# Mutating a minibinder against H-NS

The target is the histone-like nucleoid-structuring protein H-NS from Ralstonia solanacearum.

Target sequence: MKEGQQPDPDREAAIDWIHDQMETYGLTVEDLRALGCFDAPPKPAAPVYMNANGQVWDGTGPMPDWLQRAVNAGQSIEHFRVN

Starting binder sequence: SSEEDKKILKSIMKNAKNEVKELRKEGKPTREEVAKILAEGLIQYRKNSSKEYSDDFINELEERIKKQ

Structure prediction before any mutation:
């Protein structure tokens, strides 16, 4: 067992409980799949930050100078978030 | 973190159990009502947990159900 992953009785109990409900109510894996729980979750949209000059940053890599200056002046980066 | 992912699972399971319990008080839960509760709980778990933790949980659950 890896150091970062220990036995988790709550996880086992959750799987057991879900399985018990499915047996009790006659549910199949296909019933749950049709509702989307086994689909890959949608990727969160990358953040987009934009200033009044139209300069943009996608939140990756080092913070651009225009945004760093605004933050140094006390503005929240969320002020620039457009999505 | 591992602790935050465990908290998220506990919270989602508590909510799902409570919703099924409330349905049972109202009468006979339908298959569809229970399926919705379970699926929504799993969707919220995947949305809020780290991908590593939620993917592992979902894969193990799906395999156990298929083997019955």
């Amino acid at each position: 067992m890896k150091e970062g992953q220990q036995p988790d009785p709550d996880r086992e109990a959750a799987i057991d409980w879900i399985h018990d409900q499915m047996e009790t109510y006659g549910l199949t894996v296909e019933d749950l799949r049709a509702l989307g729980c086994f689909d890959a979750p949608p990727k969160p949209a990358a953040p987009v930050y934009m200033n009044a000059n139209g300069q943009v940053w996608d939140g990756t890599g080092p913070m651009p100078d225009w945004l760093q200056r605004a933050v140094n002046a006390g503005q929240s980066i969320e002020h620039f978030r457009v999505n | 973190s591992s602790e935050e992912d465990k908290k998220i699972l506990k919270s989602i399971m508590k909510n799902a159990k409570n919703e099924v319990k409330e349905l049972r008080k109202e009468g006979k839960p339908t298959r569809e009502e229970v399926a919705k509760i379970l699926a929504e709980g799993l969707i919220q778990y995947r949305k809020n947990s780290s991908k590593e933790y939620s993917d592992d949980f979902i894969n193990e659950l799906e395999e156990r159900i298929k083997k019955q």

All structures and binding changes described here are computational predictions, not experimental observations.

## 1. L42F and R46K

In the binder's second helix, L42 rests against target C37, while R46 hydrogen-bonds to the backbone of target C37 and D39 and touches P41. With both mutated, the modelled interface deteriorates, so the starting design stays.

F42 reaches target I18, L32, C37 and F38, and K46 bonds to the backbone of target F38 and D39. However, binder L38, I43 and L61 each lose contact with part of the target. The ring may displace its neighbours, or lysine may be a poor substitute for arginine.

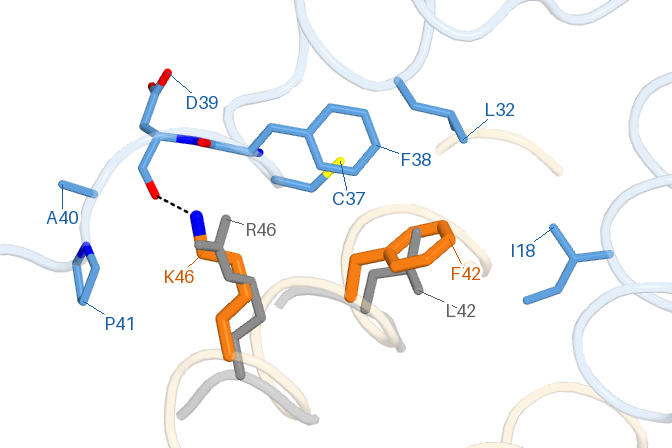
L42F and R46K, with old side chains gray, new ones orange, and target I18, L32 and C37 through P41 blue. Only one of the repeated predictions is pictured each time, with dashes for its possible hydrogen bonds; the discussion ignores those that don't recur across predictions.

## 2. R24K

Binder R24, in the first helix, hydrogen-bonds to target Q21 and Y25. Lysine leaves the modelled interface about the same and is not kept. K24 only grazes target Y25, which suggests that those bonds contribute little, perhaps because water can replace them.

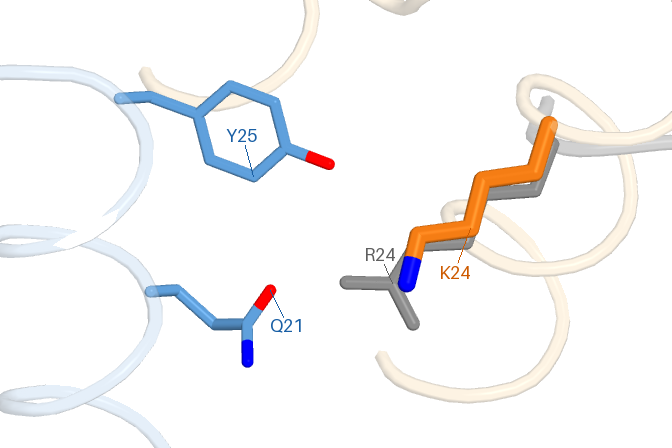
R24K beside target Q21 and Y25.

## 3. D56I

Binder D56, in the third helix, holds target R11 through a salt bridge and a backbone hydrogen bond. With isoleucine, the modelled interface improves, and this mutant becomes the best design so far.

I56 lies against target Q5 and R11, and binder E60 now leans on R11 while keeping its own salt bridge to it. Arginine has a nonpolar stem, and covering it may be worth more than supplying another negative charge.

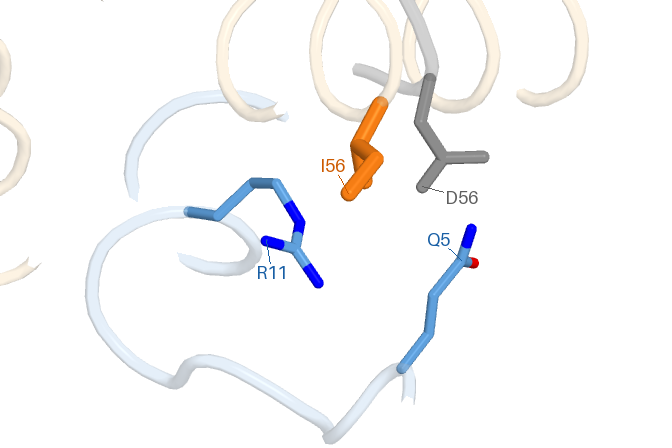
D56I with target Q5 and R11.

## 4. K51P and E60D

Both positions are in the binder's third helix. K51 has no lasting target contact, whereas E60 touches target R11 and pairs with its charge. The modelled interface is essentially unchanged, and neither mutation is adopted.

P51 also stays clear of the target. The shorter D60 keeps the salt bridge but no longer lies along target R11, so glutamate's extra length seems dispensable.

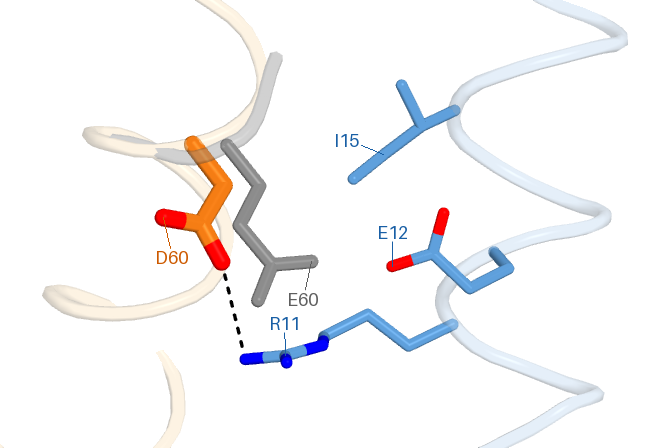
E60D near target R11, E12 and I15.

## 5. E60D

This mutant changes only binder E60, the partner of target R11. Again the modelled interface holds level, and E60 stays. D60 bridges to target R11 but also sits near the negative charge of target E12. Either acid appears to serve, and K51P was probably not masking an effect in the previous mutant.

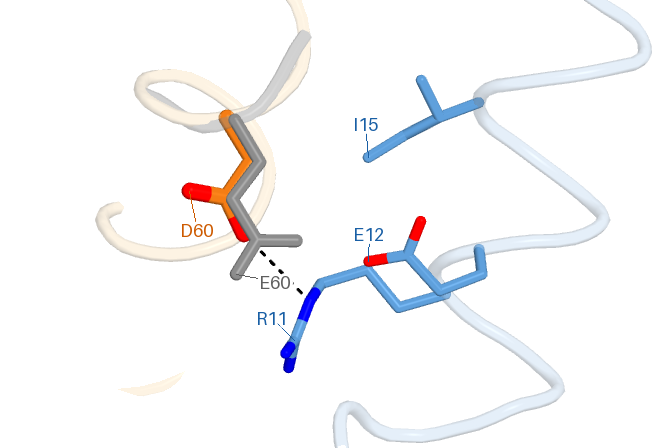
E60D alone, with target R11, E12 and I15.

## 6. L42F and I43L

In the second helix, binder L42 touches target C37, and I43 touches target G36 and C37. The modelled interface deteriorates, and the pair is dropped.

F42 meets target I18, C37 and F38, but L43 has no stable contact, and binder L38 again loses target Q21. Both mutants containing F42 have fared worse, hinting that the ring is too bulky, although the lost contact with the target loop could also explain this result.

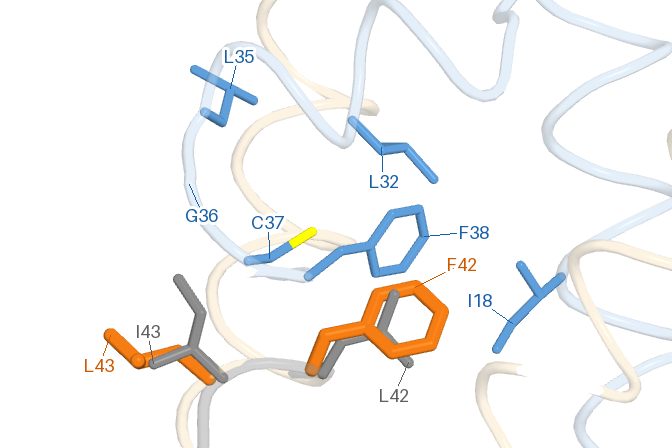
L42F and I43L among target I18, L32 and L35 through F38.

## 7. E40K and K51P

Neither binder E40, in the second helix, nor K51, in the third, consistently touches the target. Mutating them makes no appreciable difference to the modelled interface, and neither change is retained. K40 and P51 are equally uninvolved, which probably explains why even a charge reversal is tolerated.

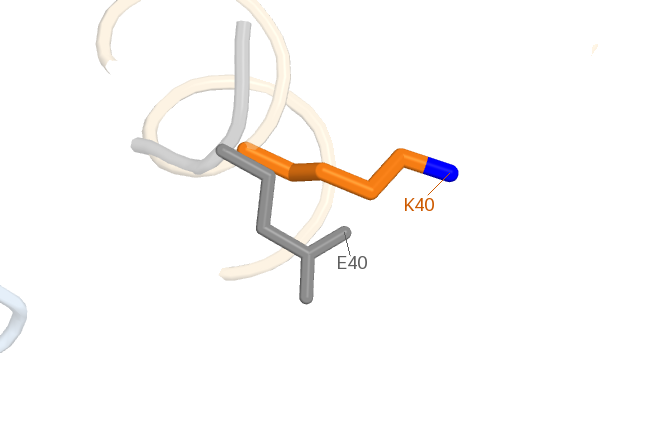
E40K, with no target residue near enough to draw.

## 8. L38I

Binder L38, in the second helix, sits against target W17, I18 and Q21. The modelled interface is much the same with isoleucine, so leucine remains. I38 keeps target I18 and Q21 and exchanges W17 for L32. This looks like an even trade between hydrophobic contacts.

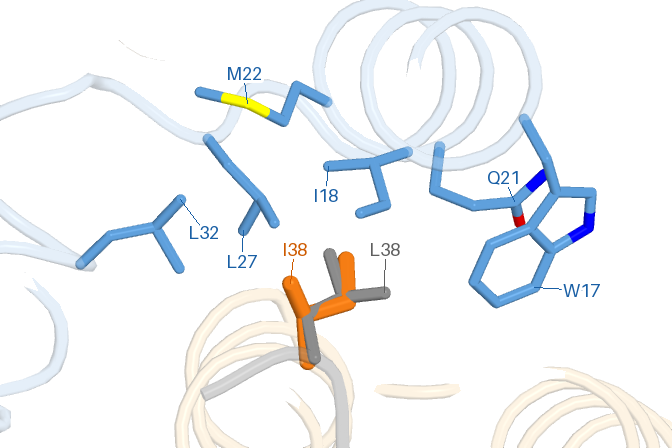
L38I surrounded by target W17, I18, Q21, M22, L27 and L32.

## 9. E62L and I65V

In the third helix, binder E62 forms a salt bridge with target R33 and touches F38, while binder I65 meets target M22 and V29. The modelled interface improves, and both mutations join D56I in the best design so far.

L62 gives up the salt bridge and contacts target V29 and F38. V65 keeps its predecessor's partners and adds target H19, and binder L42 now reaches target F38. This largely hydrophobic patch may prefer leucine to a charged side chain, but the credit cannot be divided between the mutations.

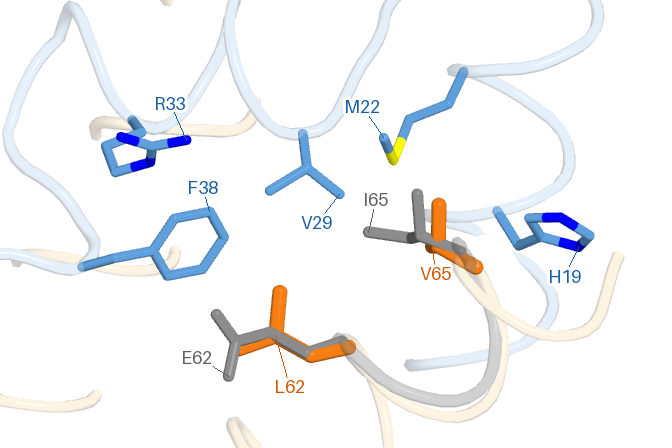
E62L and I65V with target H19, M22, V29, R33 and F38.

## 10. K51P

Binder K51, which has no regular partner on the target, is now mutated alone. The modelled interface neither improves nor deteriorates, and lysine stays. P51 makes no lasting contact either. Proline is often tolerated near the beginning of a helix, which may be why it is harmless here.

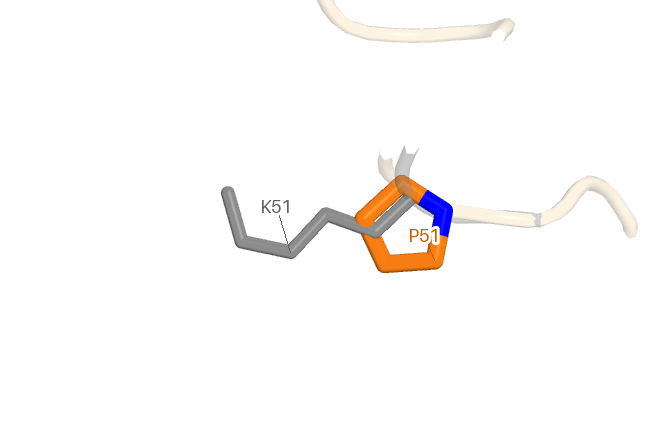
K51P, with no target residue within drawing range.

## 11. K10R and R46Q

Binder K10, in the first helix, forms a salt bridge with target D10, and binder R46 bonds to the backbone of target C37 and D39. In this mutant the modelled interface deteriorates, so both mutations are discarded.

R10 preserves the salt bridge. Q46 keeps the bond to target D39 and touches P41, but loses C37, as does binder A39. Position 46 is the likelier cause, since arginine's broad, charged tip suits backbone carbonyls, though it is not tested alone.

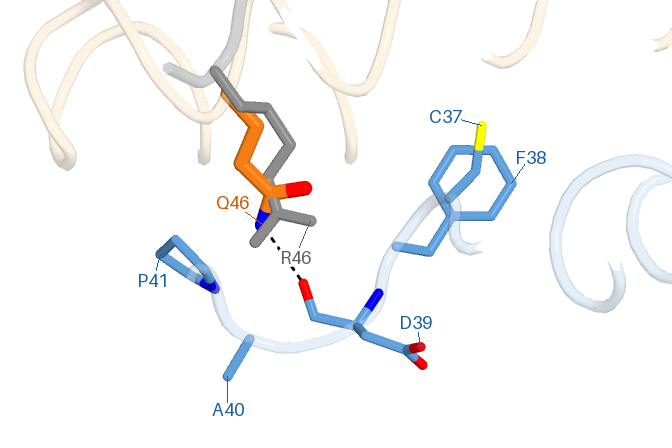
R46Q beside target C37 through P41.

## 12. E60V and K67G

Binder E60 lies against target R11 in a salt bridge, while K67, in the binder's tail, has no persistent contact. Here the modelled interface improves, and both mutations are carried forward.

V60 rests on target I15. G67 has no steady contact itself, but neighbouring Q68 gains a backbone-to-backbone hydrogen bond with target V29, while binder L62 loses its contact with V29. The gain could come from valine's hydrophobic contact, from glycine letting the tail bend toward the target, or from both.

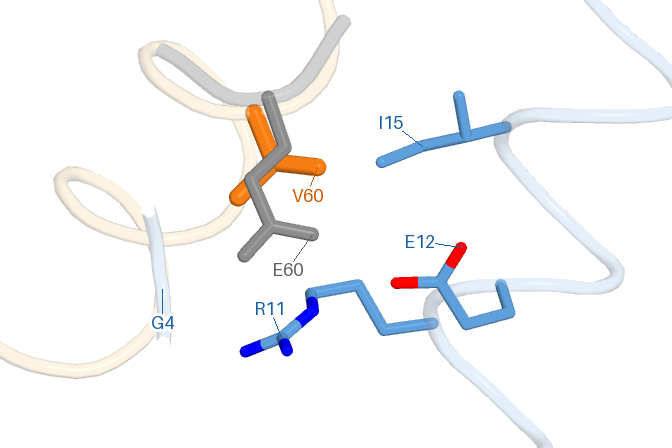
E60V with target G4, R11, E12 and I15.

## 13. S49A and V60D

Binder S49 lies in a loop without a stable target contact, and V60 touches target I15. The modelled interface shows little change, so the best design so far stands.

A49 remains uninvolved. D60 restores the salt bridge to target R11, close to the like charge of E12. That an acid does about as well as valine hints that K67G mattered in the previous mutant, although S49A clouds the comparison.

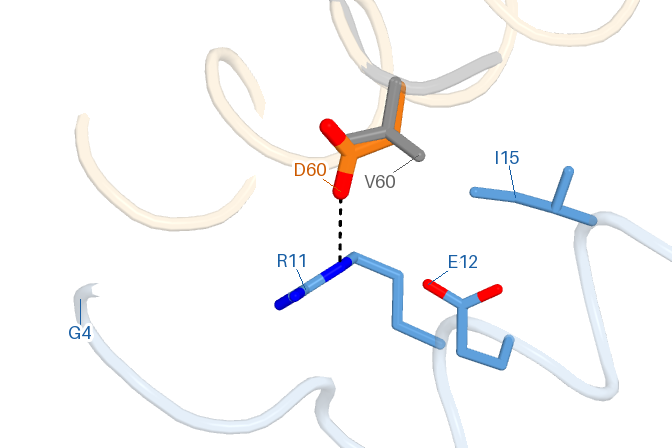
V60D with target G4, R11, E12 and I15.

## 14. R31G and L42Y

Early in the second helix, binder R31 lies on target L27 and forms a salt bridge with target D31. Binder L42 contacts target C37 and F38. The modelled interface deteriorates sharply, and the mutant is set aside.

G31 only brushes target Y25 and L27. Y42 keeps leucine's partners, but binder L38, I43 and L61 lose contacts. Glycine removes the salt bridge and may loosen the helix, while tyrosine may crowd its neighbours. Either could dominate.

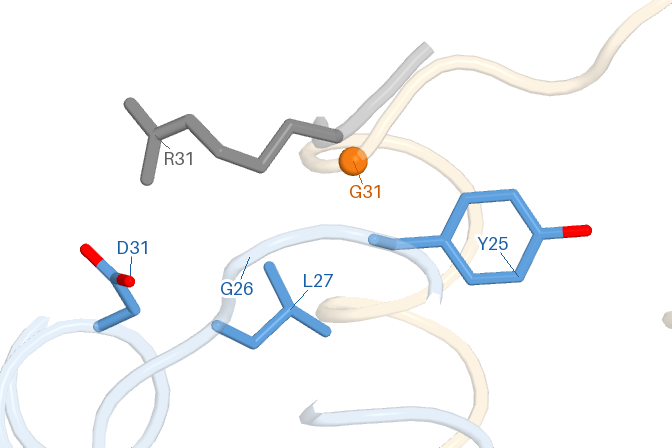
R31G near target Y25, G26, L27 and D31.

## 15. A39S and R46E

Binder A39, in the second helix, nestles against target L35 and C37, and R46 bonds to the target backbone at C37 and D39. A large deterioration of the modelled interface follows, and neither mutation is kept.

S39 retains only target L35, and E46 scarcely reaches target F38. Glutamate cannot donate hydrogen bonds to carbonyls and may be repelled by target D39. Serine may add a cost by putting a hydroxyl in a nonpolar spot.

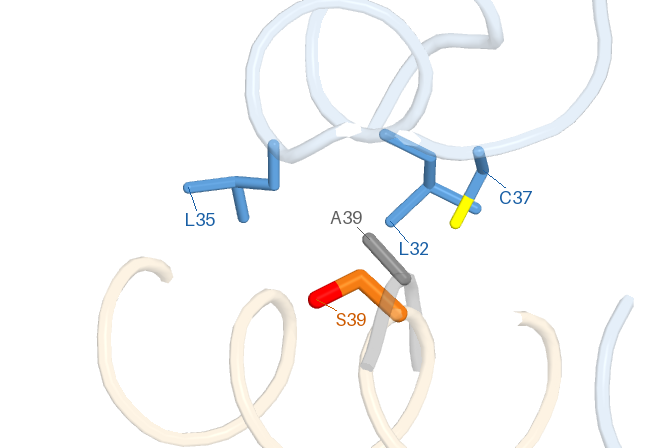
A39S with target L32, L35 and C37.

## 16. R31L and L42H

This mutant again replaces binder R31, the partner of target L27 and D31, and binder L42, the partner of target C37 and F38. The modelled interface deteriorates greatly, leaving the best design so far in place.

L31 still touches target L27 but cannot form the salt bridge, and H42 loses target F38. The missing charge pair, a polar ring in a hydrophobic site, or both could be responsible.

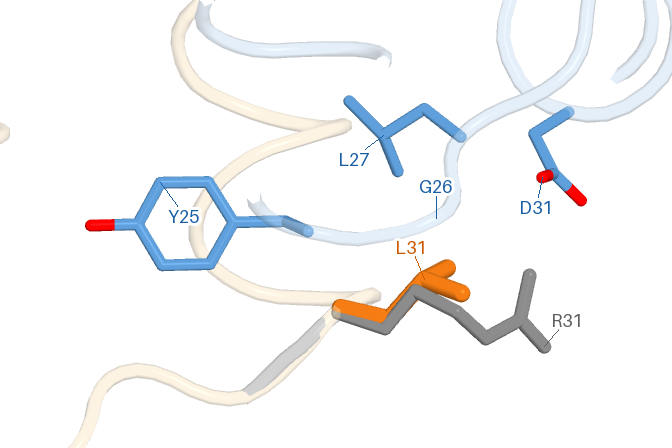
R31L with target Y25, G26, L27 and D31, the old binder superimposed on the new pose.

## 17. P29V and L38M

Binder P29, in the loop before the second helix, touches target Y25. Binder L38 now contacts target W17, I18, Q21 and L32. The modelled interface stays roughly as it was, and the mutations are not adopted.

Binder V29 and M38 keep the same partners, with some contacts shifting elsewhere. Both sites seem to accept other hydrophobic residues of similar size, as L38I also suggests.

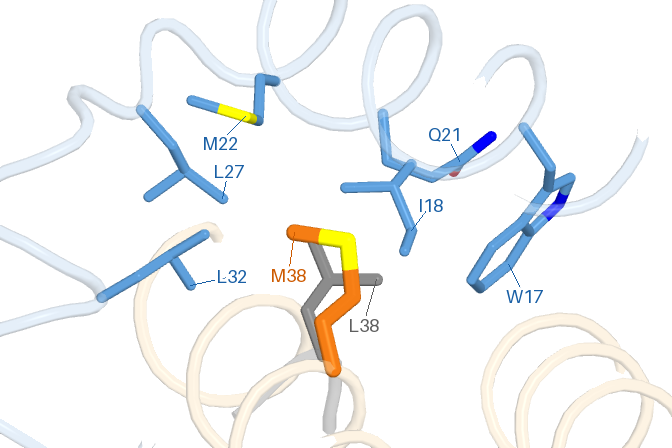
L38M among target W17, I18, Q21, M22, L27 and L32.

## 18. I56D and L62E

Binder I56 lies against target R11, and L62 against target F38. When both revert to their starting acids, the modelled interface deteriorates severely, so I56 and L62 stay.

D56 regains its salt bridge and backbone hydrogen bond with target R11, and E62 bridges to target R33 while still touching F38. These bridges may not repay the cost of stripping water from the acids. The result agrees with D56I alone, but does not isolate position 62.

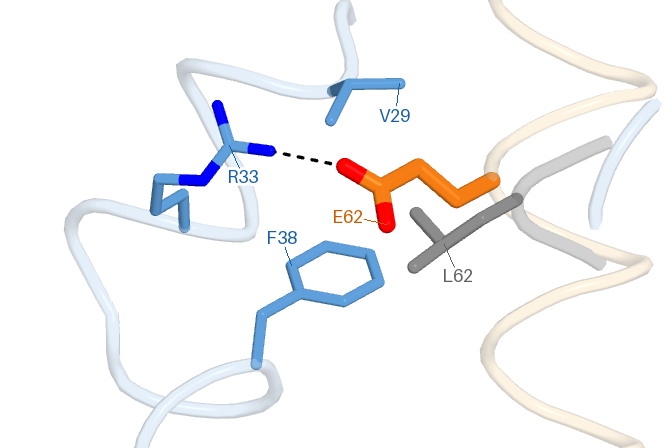
L62E with target V29, R33 and F38.

## The best design overall

The best design is mutant 12, carrying D56I, E60V, E62L, I65V and K67G. Its modelled interface improves greatly on the starting one and is predicted with confidence.

Final binder sequence: SSEEDKKILKSIMKNAKNEVKELRKEGKPTREEVAKILAEGLIQYRKNSSKEYSDIFINVLLERVKGQ

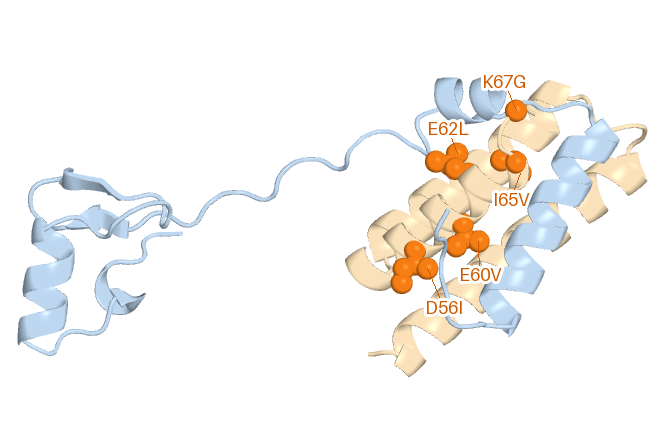
The final complex, with the target pale blue, the binder pale orange and the mutated side chains as orange spheres.

## What this target wants from a binder

The predictions favor a broad hydrophobic face. Binder M13, A16, V20, L38, F57 and L61 together cover target A14, I15, W17 and I18. Of these, only position 38 is varied, and it accepts leucine, isoleucine or methionine.

On the binder's third helix, they favor isoleucine at 56 against target R11, the only gain traced to a single mutation. Leucine at 62, on target F38, and valine at 65, on target H19, M22 and V29, are favored as a pair. So are valine at 60 and glycine at 67, although position 60 also tolerates an acid.

On the second helix, they favor keeping arginine at 31 for target D31 and at 46 for the backbone of target C37 and D39, with binder A39, L42 and I43 providing nonpolar contacts around target C37. This evidence comes entirely from double mutants. The mutations tried at binder 24, 29, 40, 49 and 51 make little difference.

The predictions argue against rings at binder position 42, replacing either of those arginines, and putting acids back at 56 and 62, even though the target offers those acids salt bridges.